An antibody against the thioesterase YigI, edit by edit

The surface of YigI that this antibody covers is a patch of loops and neighboring strands, mixing arginines and aspartates with glycines and an exposed isoleucine. YigI is a medium/long-chain acyl-CoA thioesterase from Pseudomonadota. All structures and binding changes here are computed, not measured.

Target sequence: MNEALNPPSLAEAVNAKGFTKAAGFRIVTVQPGYAEVALPRRDDLLQFFGHFHGGVITALADQAAGIAVTSQLPKGRIGVTVELKINFMEPARGAELVARAKTLKMSGSIGVATVEIFSKDGISETLCAFCTATMRGLDLPTEFR

Starting antibody Fv: VH: QVQLQESGPGLVKPSETLSLTCTVSGFSVKDYDLHWVRQAPGKGLEWLGVIATNGKTAYNTPFTSRLTISVDTSKNQFSLKLSSVTAADTAVYYCARSEMTAFDHWGQGTLVTVSS VL: EIVLTQSPDFQSVTPKEKVTITCRASQSVYENLHWYQQKPDQSPKLLIKHMENLESGIPSRFSGSGSGTDFTLTINSLEAEDAATYYCQQGVSVPYTFGQGTKLEIK

Here is the predicted structure of the unmutated complex.
Amino acid sequence: MNEALNPPSLAEAVNAKGFTKAAGFRIVTVQPGYAEVALPRRDDLLQFFGHFHGGVITALADQAAGIAVTSQLPKGRIGVTVELKINFMEPARGAELVARAKTLKMSGSIGVATVEIFSKDGISETLCAFCTATMRGLDLPTEFR
Amino acid sequence: QVQLQESGPGLVKPSETLSLTCTVSGFSVKDYDLHWVRQAPGKGLEWLGVIATNGKTAYNTPFTSRLTISVDTSKNQFSLKLSSVTAADTAVYYCARSEMTAFDHWGQGTLVTVSS
Amino acid sequence: EIVLTQSPDFQSVTPKEKVTITCRASQSVYENLHWYQQKPDQSPKLLIKHMENLESGIPSRFSGSGSGTDFTLTINSLEAEDAATYYCQQGVSVPYTFGQGTKLEIK
């Protein structure tokens, strides 16, 4: 017996607290099985010679994957990361990062997503990292349901 | 040494097409976003448009129907064509490159006068 | 379209004074705000990129600060050669826009 899927407003509520609030992640789009999350450049997000830090890129990918999978879970459940692998392919030199996550498969309580991370500079986008993530659905704490 | 230099006619008749070329040295036009910016006499700076490293263009709203920016990688040049000019298009025209949206290098500028 | 409003439009200053120029954006530009100097009959010259990062070769008396919608260019001890028009520019979204300019003159 499946209930309705999680609404996009859950992603906004989760993103507005804790690390993702502090990091400045901005949700651009949430749709069933898809999420787009952006992060504008700040000096404190950069590695020592001025590109986005690999840890920052990874955190953005993780958040986007979690939102994408959570959007396809029944209301009251949230995806948590089981495994995440990321390949860094190009320098992230732009003025903004954009992560685009797609759920590839939901199988019981397990979701698998891909994330493409772009370094954006005005109208130019460069694919700078690619991520695969395995997420597991868990019940949300009662106060968030 | 990074250099950009504008070239083209300094006088253009109304209703004709303004055509400028920016010749670049010290970098390849394929590696940077390339812009045109103009400045009417006594006025501020006005961004006209960009051609990005992937060939995509964007133009400032008033110019979307009249402006074309293109690149010639074999000559290491990029160009501006502005059709149907009027006296309001009289300005100094600058080419520039950008990195992370900052215009770090500019050409010297060329005055184009639109007059009968 | 993001509108940048500078203040003041014009300022007459004496050497060695501290000068402050402001730029206000109609919506957040985060830290994606750049400053240029333009002397008469010259091209603009990049001074500060991404709010506070001094471009190579620019004197340390220039500094930038701010965030979001409110930005400041500071010249800590004005030199005669700093007489120029100053522009802010946002790089967040096309069309890229400049402030209307602030002209500094020496008294």
């Amino acid at each position: 017996m499946n209930e309705a899927l999680n609404p996009p407003s859950l992603a906004e509520a989760v993103n507005a607290k804790g690390f993702t609030k502090a990091a400045g992640f901005r949700i651009v789009t949430v749709q069933p099985g898809y999420a787009e999350v952006a992060l504008p450049r700040r000096d404190d997000l950069l590695q020592f010679f001025g590109h986005f830090h690999g840890g920052v890129i990874t955190a953005l990918a993780d958040q986007a994957a979690g939102i994408a999978v959570t959007s396809q879970l029944p209301k009251g459940r949230i995806g948590v990361t089981v495994e995440l692998k990321i390949n860094f392919m190009e320098p992230a030199r732009g003025a903004e990062l954009v992560a685009r996550a797609k759920t590839l498969k939901m199988s019981g309580s397990i979701g698998v997503a891909t994330v493409e991370i772009f370094s954006k500079d005005g109208i130019s986008e460069t694919l700078c990292a690619f991520c695969t993530a395995t997420m597991r659905g868990l019940d949300l704490p009662t106060e968030f349901r | 040494q990074v250099q950009l230099q504008e070239s083209g006619p300094g006088l253009v008749k109304p209703s004709e097409t303004l055509s400028l070329t920016c010749t670049v040295s010290g970098f390849s036009v394929k590696d940077y976003d390339l812009h045109w910016v103009r400045q009417a006499p006594g006025k501020g700076l006005e961004w006209l448009g960009v051609i990005a490293t992937n060939g995509k263009t964007a133009y400032n709203t008033p110019f979307t129907s009249r402006l074309t920016i293109s690149v010639d990688t074999s000559k290491n040049q990029f160009s501006l064509k502005l059709s149907s000019v009027t006296a309001a298009d009289t300005a100094v025209y600058y080419c520039a490159r950008s990195e992370m949206t900052a215009f770090d290098h500019w050409g010297q500028g060329t005055l184009v006068t639109v007059s009968s | 379209e993001i509108v940048l409003t500078q203040s003041p439009d014009f300022q007459s200053v004496t050497p060695k004074e501290k000068v402050t120029i402001t730029c206000r954006a109609s919506q957040s530009v985060y830290e994606n705000l750049h400053w240029y100097q333009q002397k008469p009959d010259q091209s603009p010259k990049l001074l500060i990129k991404h709010m506070e990062n001094l471009e190579s070769g620019i004197p340390s008396r220039f500094s930038g600060s701010g965030s979001g919608t409110d930005f400041t260019l500071t010249i800590n001890s004005l030199e005669a050669e700093d007489a120029a028009t100053y522009y802010c520019q946002q790089g967040v979204s096309v069309p890229y826009t400049f402030g209307q300019g602030t002209k500094l003159e020496i008294k």

Numbering runs sequentially along each chain and follows no antibody scheme. At the start, heavy-chain V50, A52 and A58 and light-chain V94 surround target I123, while heavy-chain CDR3 reaches target R93, G94 and D121. The light chain also meets target R26 and P40 through D43. Each variant builds on the running best, initially this design.

Taken together, heavy-chain D33->Q and light-chain N32->S appear to strongly disfavor binding. The aspartate only grazes target D121 and S124, as the asparagine does target A95. The variant has no reliable pose, and such faint contacts do not reveal which edit is responsible.

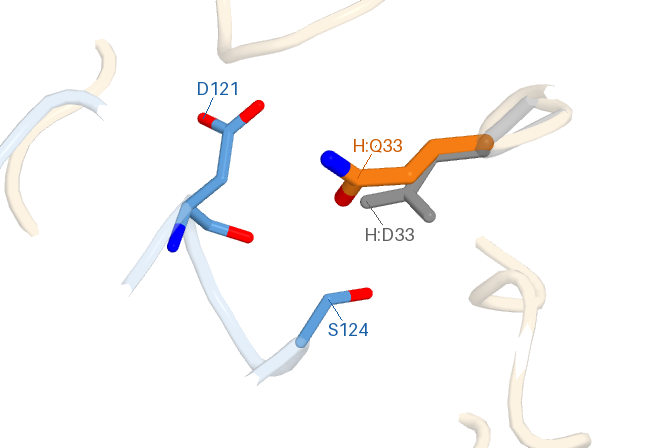
Heavy-chain D33->Q is overlaid on the earlier pose near target D121 and S124, with the old side chain gray, the new one orange and target residues blue. Dashes in these pictures mark polar contacts in a single prediction; the text follows the consensus of the predictions, so the two can differ.

Light-chain Y96->F, compared with the running best, is predicted to reduce affinity sharply. This CDR3 tyrosine lightly brushes target G122 and I123, and without its hydroxyl the antibody cannot be placed confidently. The hydroxyl may support the local structure, though no target hydrogen bond explains its importance.

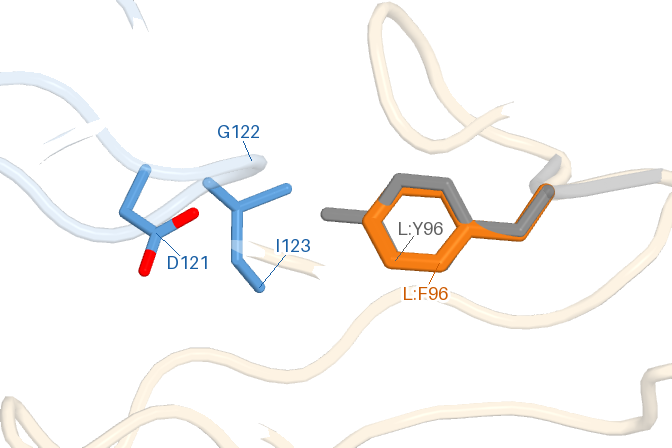
Light-chain Y96->F is overlaid on the earlier pose beside target D121, G122 and I123.

A quick look at light-chain Y96->W suggests it hurts predicted binding badly. The marginal contact with target G122 and I123 again gives way to an uncertain pose. Since both a smaller and a larger aromatic lose, the site probably depends on tyrosine's particular shape and polarity.

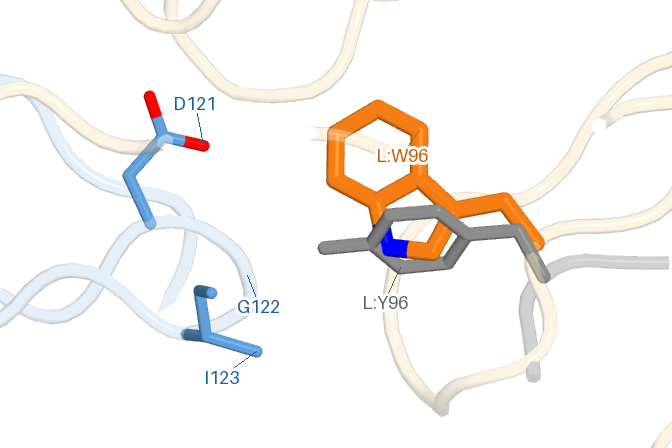
Light-chain Y96->W is shown with target D121, G122 and I123.

Should the binder carry light-chain E31->L, its affinity is expected to fall steeply. This CDR1 glutamate sits close to the like charge of target D43, but it also hydrogen-bonds to that residue's backbone and rests against target R42. Leucine yields no dependable pose, suggesting that the polar contacts outweigh any repulsion.

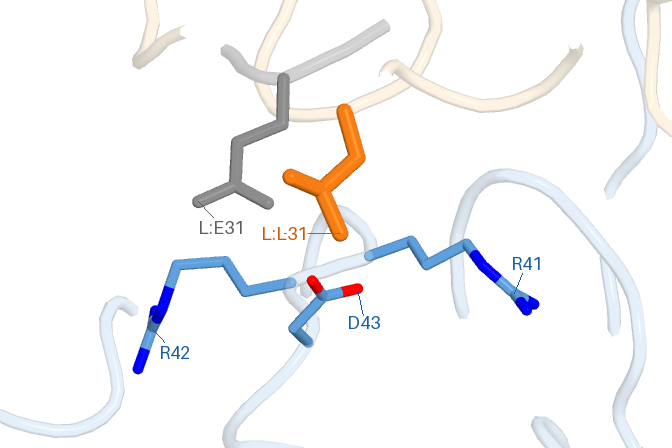
Light-chain E31->L is shown with target R41, R42 and D43.

Heavy-chain D33->F with heavy-chain E99->S flags a possible large affinity loss. Both acids lie at the fringe of target D121, and the variant has no convincing placement. Removing negative charge near an aspartate seems insufficient to help, although the two effects cannot be separated.

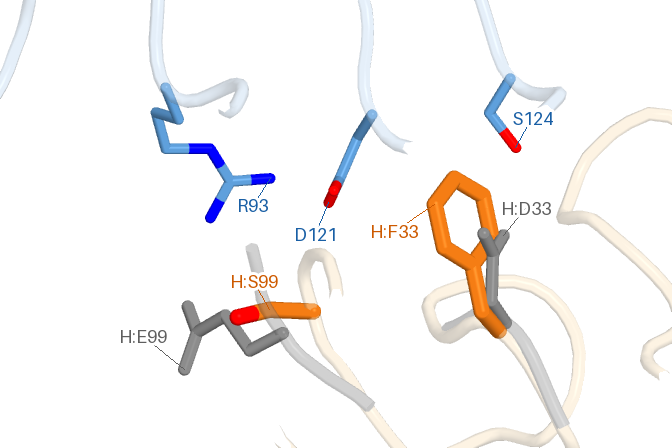
Heavy-chain D33->F and E99->S are overlaid on the earlier pose near target R93, D121 and S124.

Taken on its own, heavy-chain A52->G appears to favor binding. The CDR2 alanine presses on target I123, whereas glycine only skims I123 and S124. Meanwhile, heavy-chain D33 gains a hydrogen bond to the backbone of target I123, and heavy-chain T53 gains hydrogen bonds to target S124. Losing the methyl may let these loops settle into a better polar fit. Heavy-chain A58 loosens from target I123, and light-chain Y30 and N53 lose their respective bonds to target R26 and D43. Even so, this becomes the running best.

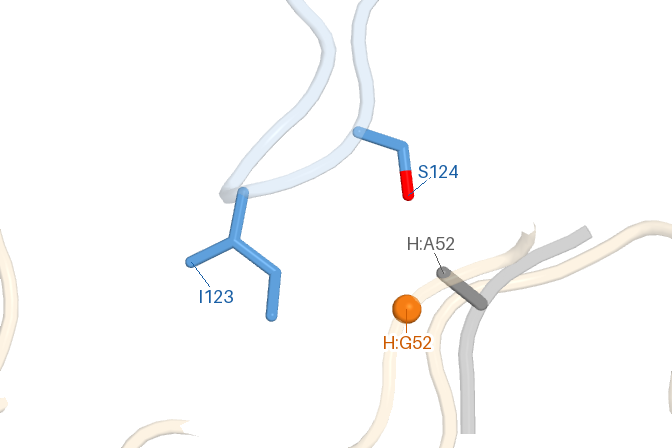
Heavy-chain A52->G is shown with target I123 and S124.

Heavy-chain D33->R plus heavy-chain M100->V is predicted to reduce affinity greatly against the new running best. The aspartate now bonds to target S124 and the I123 backbone, while the methionine lies against target R93 and G94. No trustworthy pose remains. Either the charge reversal or the shorter, branched valine could be to blame.

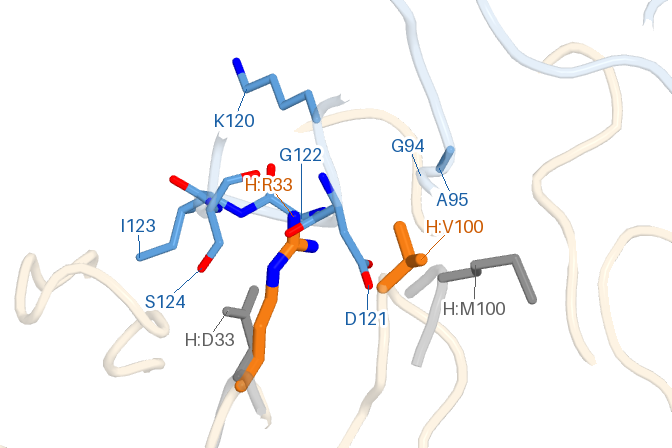
Heavy-chain D33->R and M100->V are overlaid on the earlier pose near target G94, A95 and K120 through S124.

Heavy-chain D33->M seems to hurt modelled binding severely. Methionine cannot reproduce the carboxylate's hydrogen bonds to target I123 and S124, a plausible reason why the complex no longer takes a definite shape.

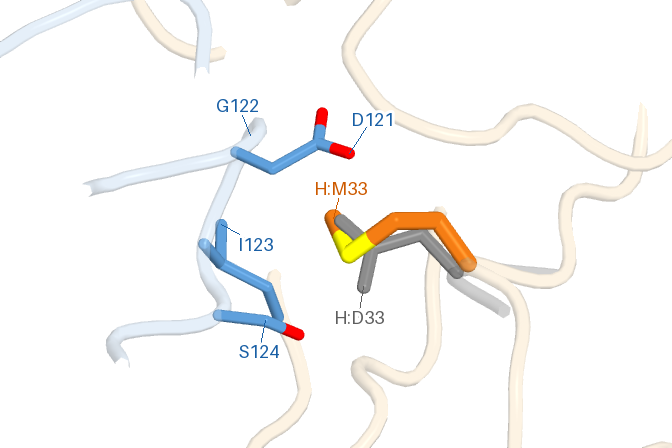
Heavy-chain D33->M is overlaid on the earlier pose beside target D121 through S124.

With light-chain N53->D, affinity is expected to hold roughly steady. In the running best this CDR2 asparagine hardly reaches target D43, and aspartate makes no lasting target contact. There is apparently little to lose, and the edit is not carried forward.

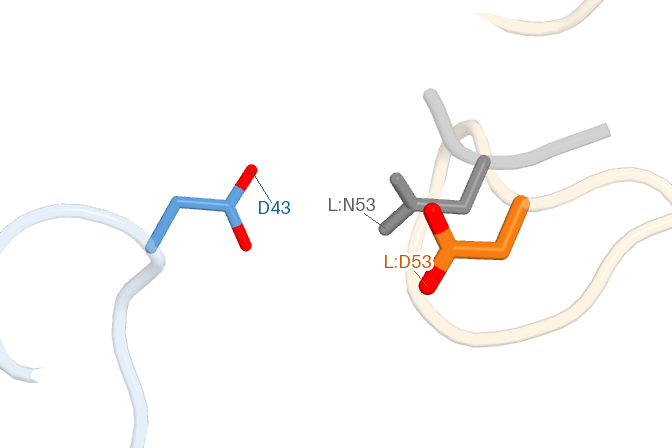
Light-chain N53->D is shown with target D43.

The prediction for heavy-chain V50->W flags a major affinity loss. Valine supplies a compact hydrophobic contact with target I123. Tryptophan leaves the pose unresolved, probably because its much larger ring system crowds that space.

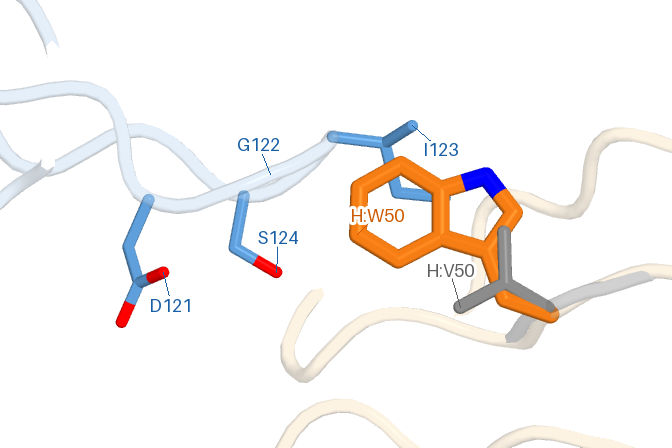
Heavy-chain V50->W is overlaid on the earlier pose beside target D121 through S124.

As a pair, heavy-chain D33->M and A58->I appear to disfavor binding heavily. The alanine is only just touching target I123, and enlarging it does not restore a credible pose when the aspartate's hydrogen bonds are removed. The methionine edit already loses alone, so this says little about isoleucine.

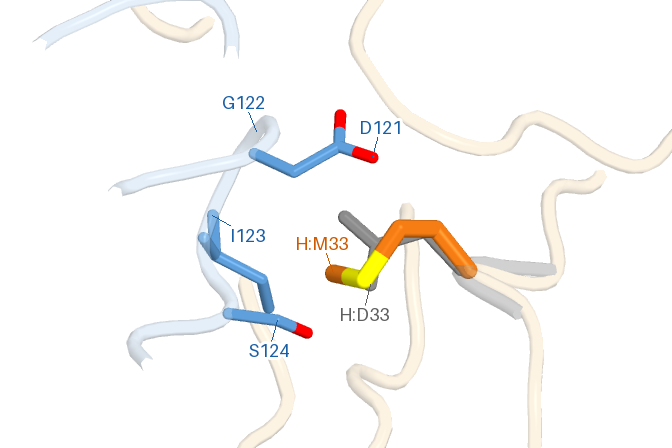
Heavy-chain D33->M from this pair is overlaid on the earlier pose near target D121 through S124.

Heavy-chain M100->Q, compared with the running best, is predicted to enhance affinity. Glutamine keeps the contact with target G94 and the backbone hydrogen bond to target D121. Where methionine simply leans on target R93, glutamine hydrogen-bonds to its backbone, and light-chain N53 regains its bond to target D43. Similar reach with a polar tip seems to suit this exposed backbone. The edit joins heavy-chain G52 in the running best.

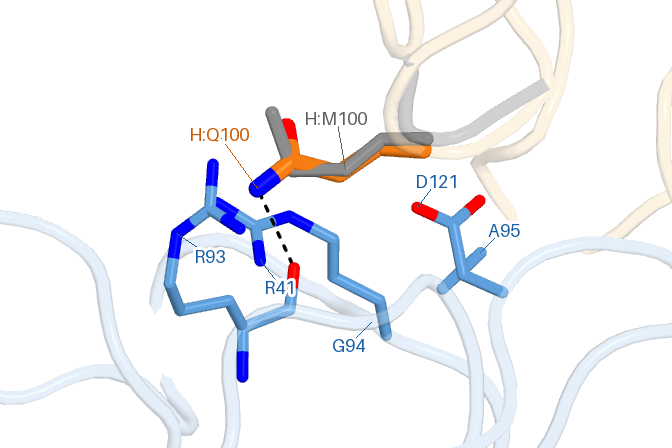
Heavy-chain M100->Q is shown with target R41, R93, G94, A95 and D121.

Heavy-chain A58->I with light-chain N32->W seems to hurt predicted binding a great deal. The original residues make glancing contact with target I123 and A95, respectively, and the variant cannot be positioned reliably. Added bulk at either site could be the cause, since a light contact need not mean spare room.

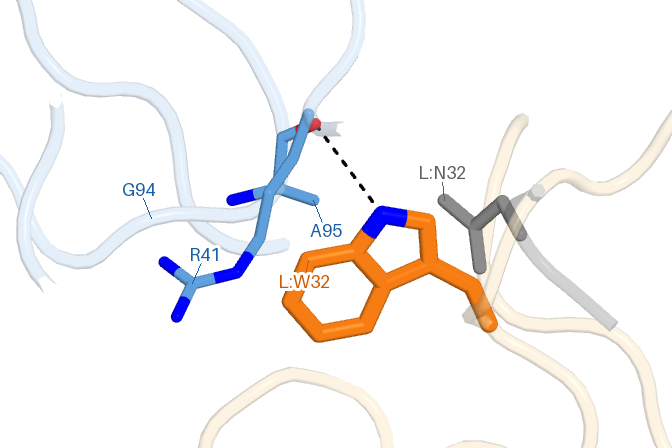
Light-chain N32->W is shown with target R41, G94 and A95.

Should the binder carry heavy-chain D33->E and light-chain E52->Y, its affinity is expected to rise. Glutamate keeps the carboxylate and extends it by one carbon. It retains the bonds to target S124 and the I123 backbone, adds one to the S124 backbone, and nestles against target G122 through S124. The tyrosine replaces a like charge near target D43 with a packing contact, and heavy-chain A58 returns to target I123. Both edits make chemical sense, but neither is tested alone. Both are kept.

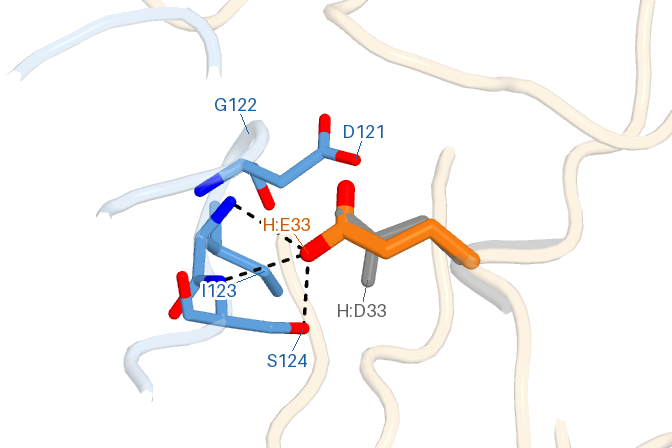
Heavy-chain D33->E is shown with target D121 through S124.

The overall best carries heavy-chain D33->E, A52->G and M100->Q with light-chain E52->Y. It is predicted to bind far better than the start, with a confidently modelled interface.

Final sequence: VH: QVQLQESGPGLVKPSETLSLTCTVSGFSVKDYELHWVRQAPGKGLEWLGVIGTNGKTAYNTPFTSRLTISVDTSKNQFSLKLSSVTAADTAVYYCARSEQTAFDHWGQGTLVTVSS VL: EIVLTQSPDFQSVTPKEKVTITCRASQSVYENLHWYQQKPDQSPKLLIKHMYNLESGIPSRFSGSGSGTDFTLTINSLEAEDAATYYCQQGVSVPYTFGQGTKLEIK

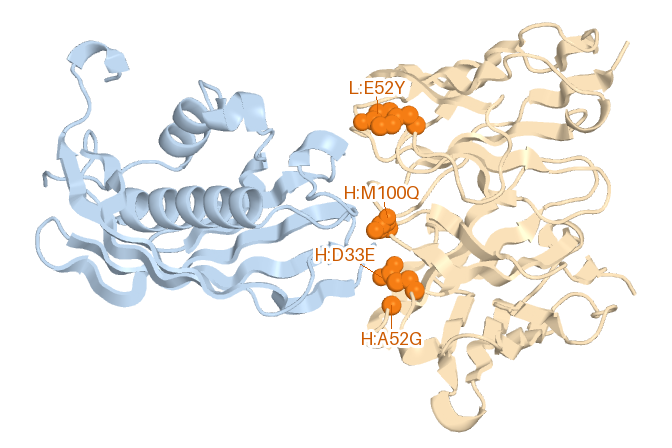
The final complex shows the target in pale blue and the binder in pale orange, with side chains that differ from the start as orange spheres.

The predictions favor a binder that hydrogen-bonds to this target's exposed loop backbone. Around target G122 through S124, that means a carboxylate at heavy-chain 33, glutamate in the best design, supported by heavy-chain G52 and T53, with compact heavy-chain V50 and A58 against target I123. Heavy-chain Q100 offers an amide to the backbone of target R93 and joins heavy-chain T101 in holding target D121. Along target P40 through D43, the favored design uses light-chain Y30, H50 and Y52 for packing and light-chain E31 and N53 for hydrogen bonds.

The predictions argue against a bulky ring at heavy-chain 50, leucine at light-chain 31, and swapping light-chain Y96 for phenylalanine or tryptophan. Every variant lacking an acid at heavy-chain 33 also fares much worse, though most carry a second edit. Changes at heavy-chain 58 and 99 and light-chain 32 occur only in losing pairs, so they call for caution while their individual effects remain unknown.